# Side-chain preferences of a nanobody designed against a bacterial FMN-binding protein

The target is a bacterial FMN-binding protein related to pyridoxamine 5'-phosphate oxidase, or possibly one domain of it. Its site spans helices, strands and loops, and combines hydrophobic side chains with lysines and asparagines.

Target sequence: MNEVLEFLKNCKVFFVATAEQGKPKVRPFSFVMMHEEKLYFVTGNQKPFFKQIQANPEIEICGTSQKMEWIRLSGKAVPDSRLEIKQRAFEELPFLKNNYKSVENPVMECFYLGEAKADFCKIDGSSKTVVL

Starting nanobody (VHH) sequence: QVQLVESGGGLVQPGGSLRLSCAASGFTFSVYVMNWYRQVPGQGLEWVTSIDLDGSTYYADSVKGRFTVSRDNPKSTVSLQMNSLKPEDTGVYYCMAILMSRGTDKHWGQGTQVTVSS

Structure prediction before any mutation:
Amino acid sequence: MNEVLEFLKNCKVFFVATAEQGKPKVRPFSFVMMHEEKLYFVTGNQKPFFKQIQANPEIEICGTSQKMEWIRLSGKAVPDSRLEIKQRAFEELPFLKNNYKSVENPVMECFYLGEAKADFCKIDGSSKTVVL
Amino acid sequence: QVQLVESGGGLVQPGGSLRLSCAASGFTFSVYVMNWYRQVPGQGLEWVTSIDLDGSTYYADSVKGRFTVSRDNPKSTVSLQMNSLKPEDTGVYYCMAILMSRGTDKHWGQGTQVTVSS
Repeated sequence: MNEVLEFLKNCKVFFVATAEQGKPKVRPFSFVMMHEEKLYFVTGNQKPFFKQIQANPEIEICGTSQKMEWIRLSGKAVPDSRLEIKQRAFEELPFLKNNYKSVENPVMECFYLGEAKADFCKIDGSSKTVVL
Repeated sequence: QVQLVESGGGLVQPGGSLRLSCAASGFTFSVYVMNWYRQVPGQGLEWVTSIDLDGSTYYADSVKGRFTVSRDNPKSTVSLQMNSLKPEDTGVYYCMAILMSRGTDKHWGQGTQVTVSS
């Protein structure tokens, strides 16, 4: 679990893929945190991403290390926007308060990755799978 | 070498407009959240606006509706259009880049002076 978190943080940016009516959509993310042994992410509910995961929660995340290694992290996006999760996000990265102001902002949505599987891939074709 | 260079500051009358620009070099611009901060005389450093990797924008309440931030990743620039300027907007405006994956990687420009006065 810490291995996945550290890999994503070291990517600086990672890309999250969703489905929209059978078509792939992808966008950059950069924030991730661990809470209660789950990987949590933050988004705004005004974004197409949030509507896409509500309609189909299946996502895949790809991030590349500086060593030309990459992660494929698949699972289901599970919304969990309890005030304590939002507060934990602000503690992890106080800068998020510029975006969302307070934990009571209904625009701020948090989600974790459920049923998660991580593949750590190397350029030589080898890989390592971790079920989360 | 990381560099952020602001330009476009100056003197303007209340109700006027200015456009600030920030040119970045020495880092991968597209993976950073870009920001404008200002130092208002007699006050601390104040966050003004941010523009995220996906183009989403965020504004302090004091500037919302009057200021517009934009970014041009191919040119490694971030811009701030400031309309309906007020004397309270007077200050030194700084460009700031932050990498949100860890929150500790911040880069600051040298600042550009904006003065709103009759």

Residues are numbered sequentially along each chain, without an antibody numbering scheme. All structures and binding outcomes are computed predictions, untested by experiment.

In the starting model, binder residues V33, N35, M96, I98 and M100 surround target F95. CDR2 reaches target V13, P28, K47, N99 and K101, while part of CDR3 lies against target K9 and K12. Each trial mutates the best design so far, called the baseline, and is compared with it.

## 1. S56->D and M100->N

With S56->D and M100->N on the binder, predicted binding is down from the baseline. In CDR2, D56 replaces a hydrogen bond to target K47 with a salt bridge and hydrogen-bonds to target Q46. In CDR3, methionine touches target L93, F95 and L96, whereas asparagine reaches only L93. The lost hydrophobic contact may outweigh the polar gains, but the mutations are not tested separately.

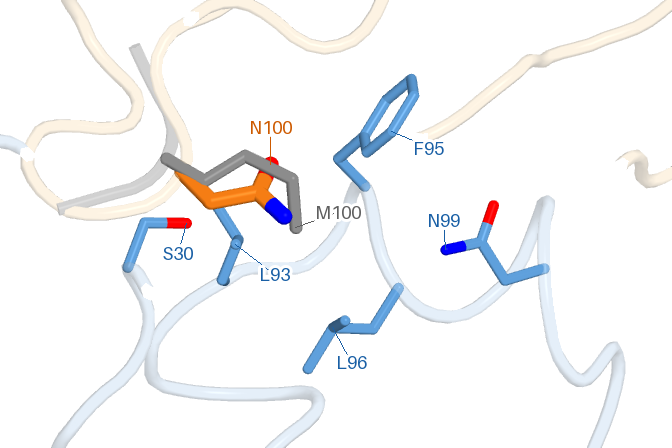
M100->N near target L93, F95 and L96, with the old side chain gray, the new one orange and target residues blue. Each close-up shows one of several predicted models, with close polar atoms joined by dashes; the discussion ignores those that don't recur across predictions.

## 2. L99->W

L99->W is predicted to make the binder far inferior to the baseline. This CDR3 position rests against target K12 before and after, and tryptophan adds a hydrogen bond to its backbone. Binder D61 also gains a salt bridge with target K101. These contacts do not explain the large decline.

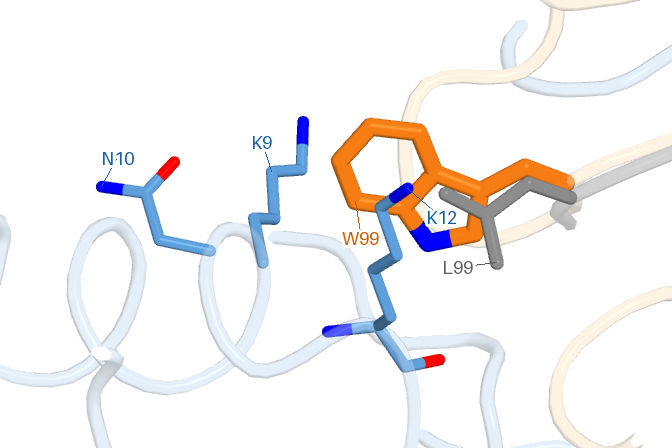
L99->W beside target K9, N10 and K12.

## 3. Y58->H and Y59->Q

The predicted change in binding for Y58->H with Y59->Q is a decrease. Both CDR2 positions keep their partners: H58 lies against target N99 and adds a hydrogen bond to its backbone, while Q59 retains the main-chain hydrogen bond to target K101. Removing two large aromatic rings may reduce packing or loop support, though neither mutation can be singled out.

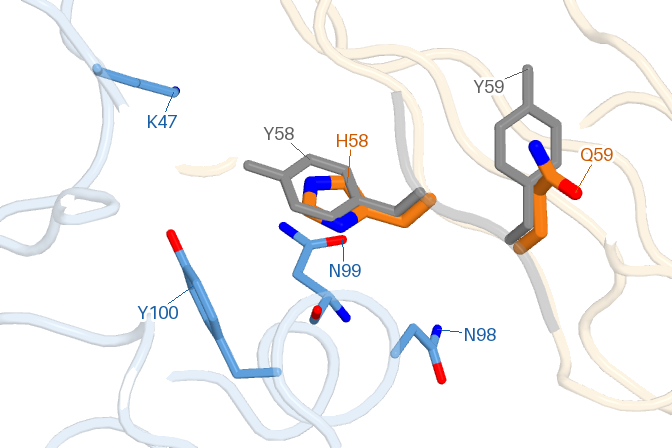
Y58->H and Y59->Q with target N98, N99 and Y100.

## 4. V31->I

With V31->I, predicted binding is about level with the baseline. In CDR1, valine touches target V13, and the longer isoleucine also reaches K12. Binder S101 meanwhile loses its hydrogen bond to the backbone of target K9, possibly offsetting the gain. The mutation is not kept.

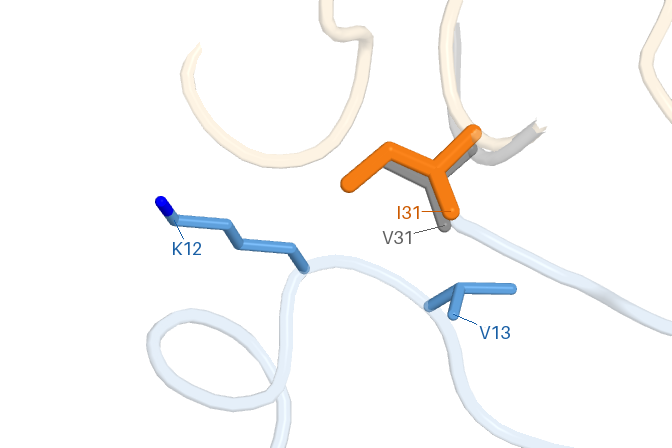
V31->I next to target K12 and V13.

## 5. L99->E

L99->E is expected to leave the binder on par with the baseline. Like leucine, glutamate lies against target K12, but it forms no salt bridge despite the opposite charges. The position appears to tolerate a flexible, charged side chain without benefiting from it, and L99 stays.

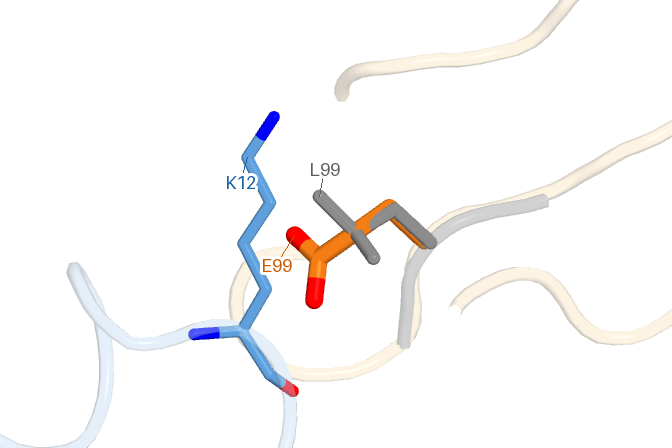
L99->E alongside target K12.

## 6. S101->Y

For S101->Y, the computed change in binding is a large decrease. The CDR3 serine sits against target K9 and K12 and hydrogen-bonds to the K9 backbone. Tyrosine keeps only the packing against K9, and binder R102 loses its salt bridge with target E6. The ring is probably too large to place its hydroxyl where serine does.

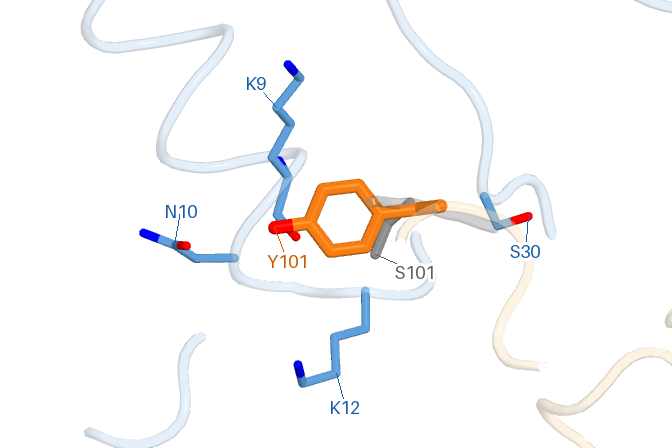
S101->Y among target K9, N10, K12 and S30.

## 7. N35->V and G103->P

With N35->V and G103->P, predicted binding is up on the baseline. Valine gives target F95 a nonpolar CDR1 neighbour in place of an amide, and proline in CDR3 settles against target L93, which glycine only grazes. Elsewhere, binder S50 gains a hydrogen bond to target N99, and binder Y58 meets target Y100.

The hydrogen bond from binder S101 moves from the backbone of target K9 to that of K12. Binder R102 loses both its salt bridge with target E6 and its unfavorable proximity to target K9. Better hydrophobic matching and a stiffer loop may each contribute, but their effects cannot be separated. Both mutations are carried forward.

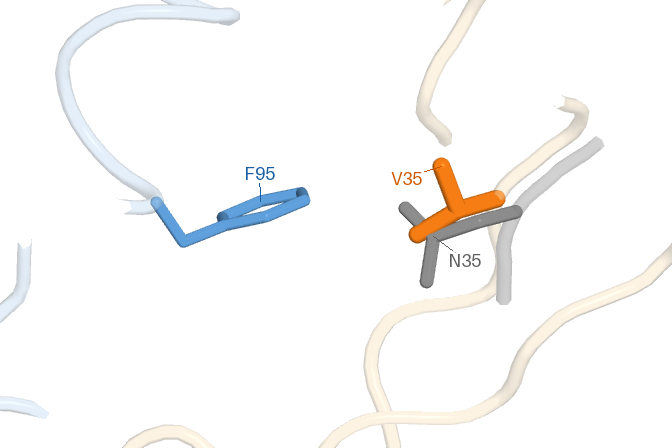
N35->V beside target F95.

## 8. L53->S

L53->S is predicted to leave the binder much weaker than the baseline. In CDR2, leucine covers target V13 and P28, two nonpolar residues that a short, polar serine is ill suited to bury. The variant cannot be placed reliably on the target, so loss of this packing remains an inference.

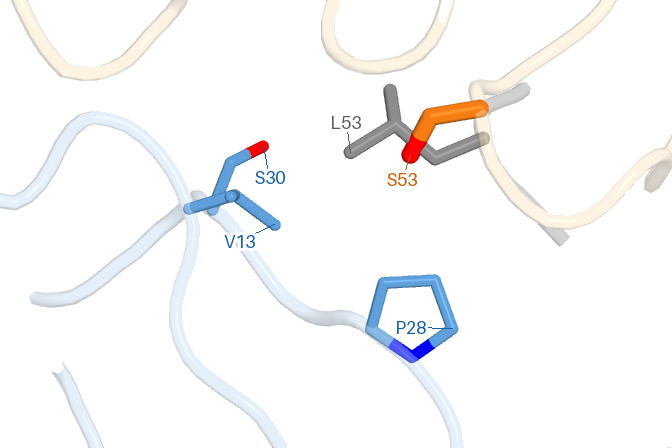
L53->S superimposed on the earlier design's pose, near target V13, P28 and S30.

## 9. I98->L

The predicted effect of I98->L on binding is an increase. Both CDR3 side chains contact target F95, and binder S50 now touches that residue too. Leucine matches isoleucine in size but branches farther from the backbone, which suggests a gain from better shape around the ring. L98 joins the baseline.

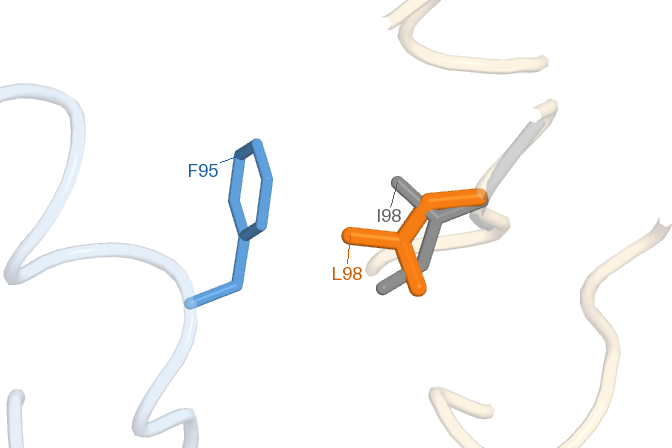
I98->L next to target F95.

## 10. S50->T and Y58->R

With S50->T and Y58->R, predicted binding falls far below the baseline. In the baseline's CDR2, S50 touches target F95 and hydrogen-bonds to N99, while Y58 lies against target N99 and Y100 and hydrogen-bonds to the latter. The variant yields no dependable binding geometry. Threonine may crowd F95, or arginine may be repelled by the target's nearby lysines, but the trial cannot distinguish these possibilities.

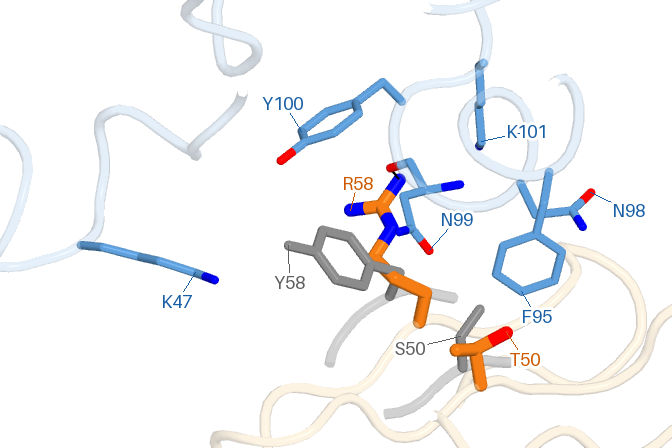
S50->T and Y58->R with target K47, F95, N99, Y100 and K101.

## 11. D54->W

D54->W is expected to make the binder greatly inferior to the baseline. The CDR2 aspartate forms a salt bridge with target K47, which a bulky, neutral tryptophan cannot reproduce. Lost charge pairing and crowding are both plausible causes, although the variant's position on the target is too uncertain to assign new contacts.

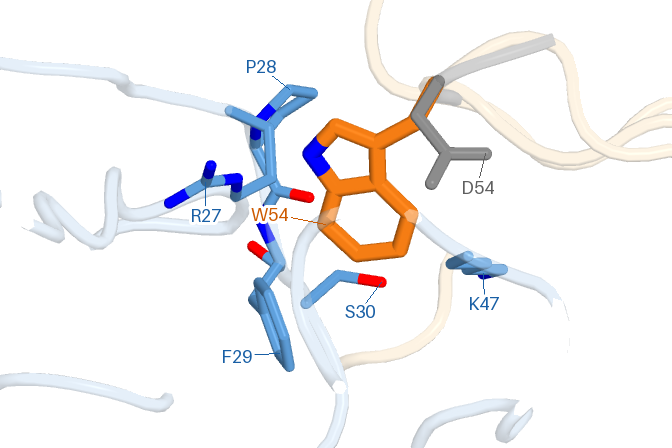
D54->W overlaid on the earlier design's pose, with target P28, F29 and K47.

## 12. L98->W and P103->F

For L98->W with P103->F, the modelled change in binding is a large decrease. In the baseline, these CDR3 residues meet target F95 and L93, respectively. Two larger aromatic side chains may overfill that region, and removing proline may loosen the loop. No reliable complex emerges, and neither mutation is isolated.

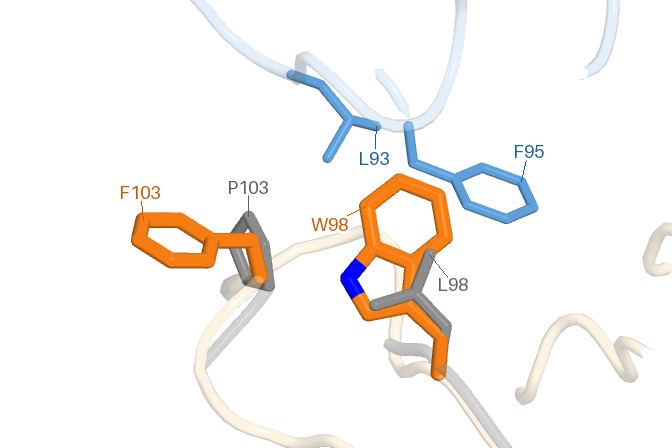
L98->W and P103->F placed on the earlier design's pose, beside target L93 and F95.

## 13. V31->Y

With V31->Y, predicted binding rises above the baseline. Tyrosine preserves the contact with target V13 and extends to K12. Target S30 also gains packing from binder M100 and a main-chain hydrogen bond from binder S101. Because isoleucine reaches K12 without benefit in trial 4, the advantage may come from the broader ring or the accompanying CDR3 contacts. Y31 is carried forward.

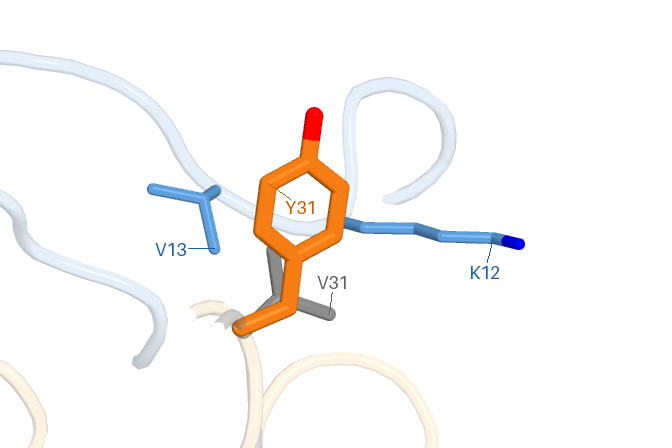
V31->Y alongside target K12 and V13.

## 14. M100->L

M100->L is predicted to leave the binder comparable to the baseline. Methionine now contacts target S30 and L93, and leucine keeps both, although binder S50 loses touch with target F95. A hydrophobic residue of similar size seems an adequate substitute. The baseline retains M100.

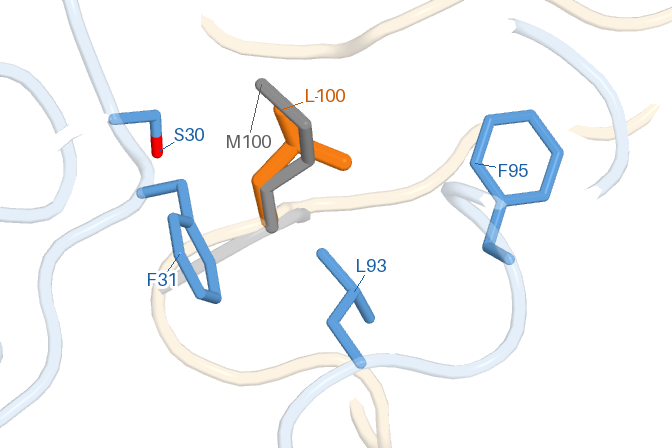
M100->L among target S30, F31, L93 and F95.

## 15. L98->F and M100->L

The computed effect of L98->F with M100->L is a large decrease in binding. Binder position 98 still meets target F95, and position 100 still meets target S30 and L93. Since M100->L alone is roughly neutral, phenylalanine is the likely cause, by itself or in combination. The unchanged partners offer no explanation, but a rigid ring may fit poorly where leucine sits.

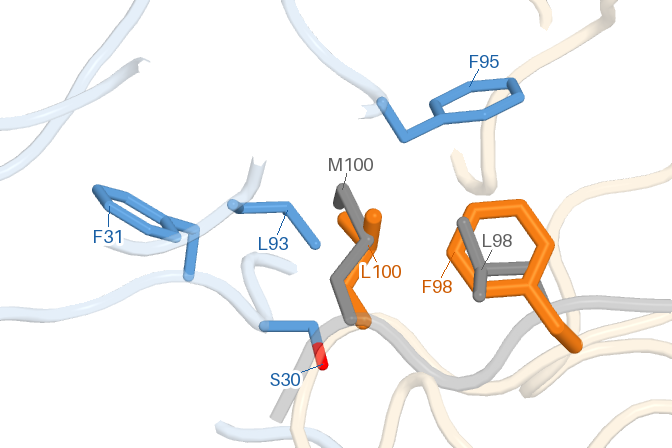
L98->F and M100->L near target S30, L93 and F95.

## 16. Y31->W and S101->Q

With Y31->W and S101->Q, predicted binding drops below the baseline. Tryptophan keeps the contacts with target K12 and V13. Glutamine touches target K9 and S30 and hydrogen-bonds to the S30 backbone, but gives up serine's packing and hydrogen bond at target K12. This fits the preference for a small residue suggested by trial 6, although W31 may also contribute.

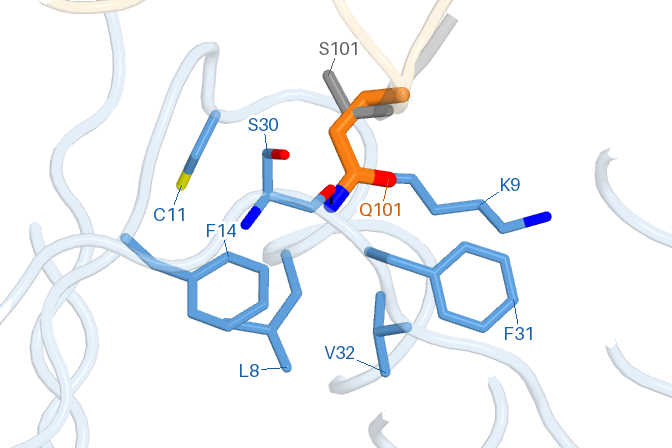
S101->Q with target K9, S30 and F31.

## 17. Y58->M

Y58->M is predicted to make the binder far weaker than the baseline. Methionine still reaches target N99 and Y100, but binder Y59 loses its main-chain hydrogen bond to target K101, and binder S50 no longer touches target F95. The tyrosine ring may therefore hold the surrounding CDR2 segment in place in a way that a flexible chain cannot.

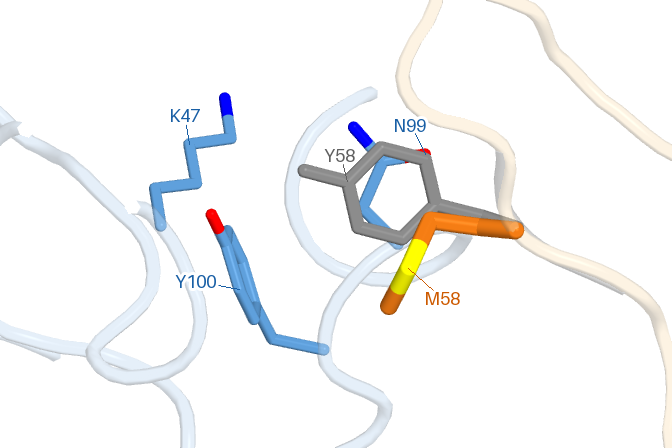
Y58->M beside target K47, N99 and Y100.

## Final design and target preferences

The best design is the baseline from trial 13, carrying V31->Y, N35->V, I98->L and G103->P. Its predicted binding is far better than that of the starting nanobody, and its interface is modelled with confidence.

Final sequence: QVQLVESGGGLVQPGGSLRLSCAASGFTFSYYVMVWYRQVPGQGLEWVTSIDLDGSTYYADSVKGRFTVSRDNPKSTVSLQMNSLKPEDTGVYYCMALLMSRPTDKHWGQGTQVTVSS

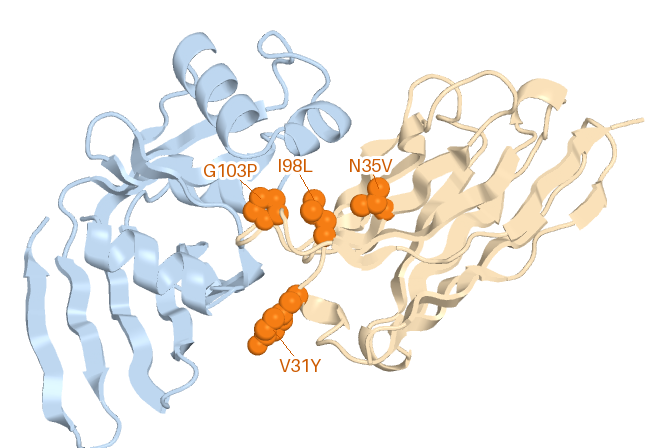
The final complex, with the target pale blue, the binder pale orange and side chains that differ from the start shown as orange spheres.

The predictions favor modestly sized nonpolar side chains around the target's hydrophobic residues. Binder V33, V35 and L98 surround target F95, binder M100 and P103 cover target L93, and binder L53 spans target V13 and P28. Leucine serves about as well as methionine at binder position 100. Tyrosine is preferred at binder position 31, against target K12 and V13, and at position 58, against target N99 and Y100. Framework W47 adds contact with target N98.

The favored polar contacts use short side chains: binder D54 pairs with target K47, binder S50 hydrogen-bonds to target N99, and binder S101 hydrogen-bonds to target K12 and S30.

On the binder, the predictions argue against tryptophan at 54 or 99, tyrosine at 101, serine at 53 and methionine at 58. Aromatic residues at 98, asparagine at 100, glutamine at 101, and histidine or arginine at 58 also appear unfavorable, though they are tested only in paired mutations. Added bulk or an extra hydrogen bond does not by itself improve predicted binding, which seems to depend more on a close fit that preserves neighbouring contacts.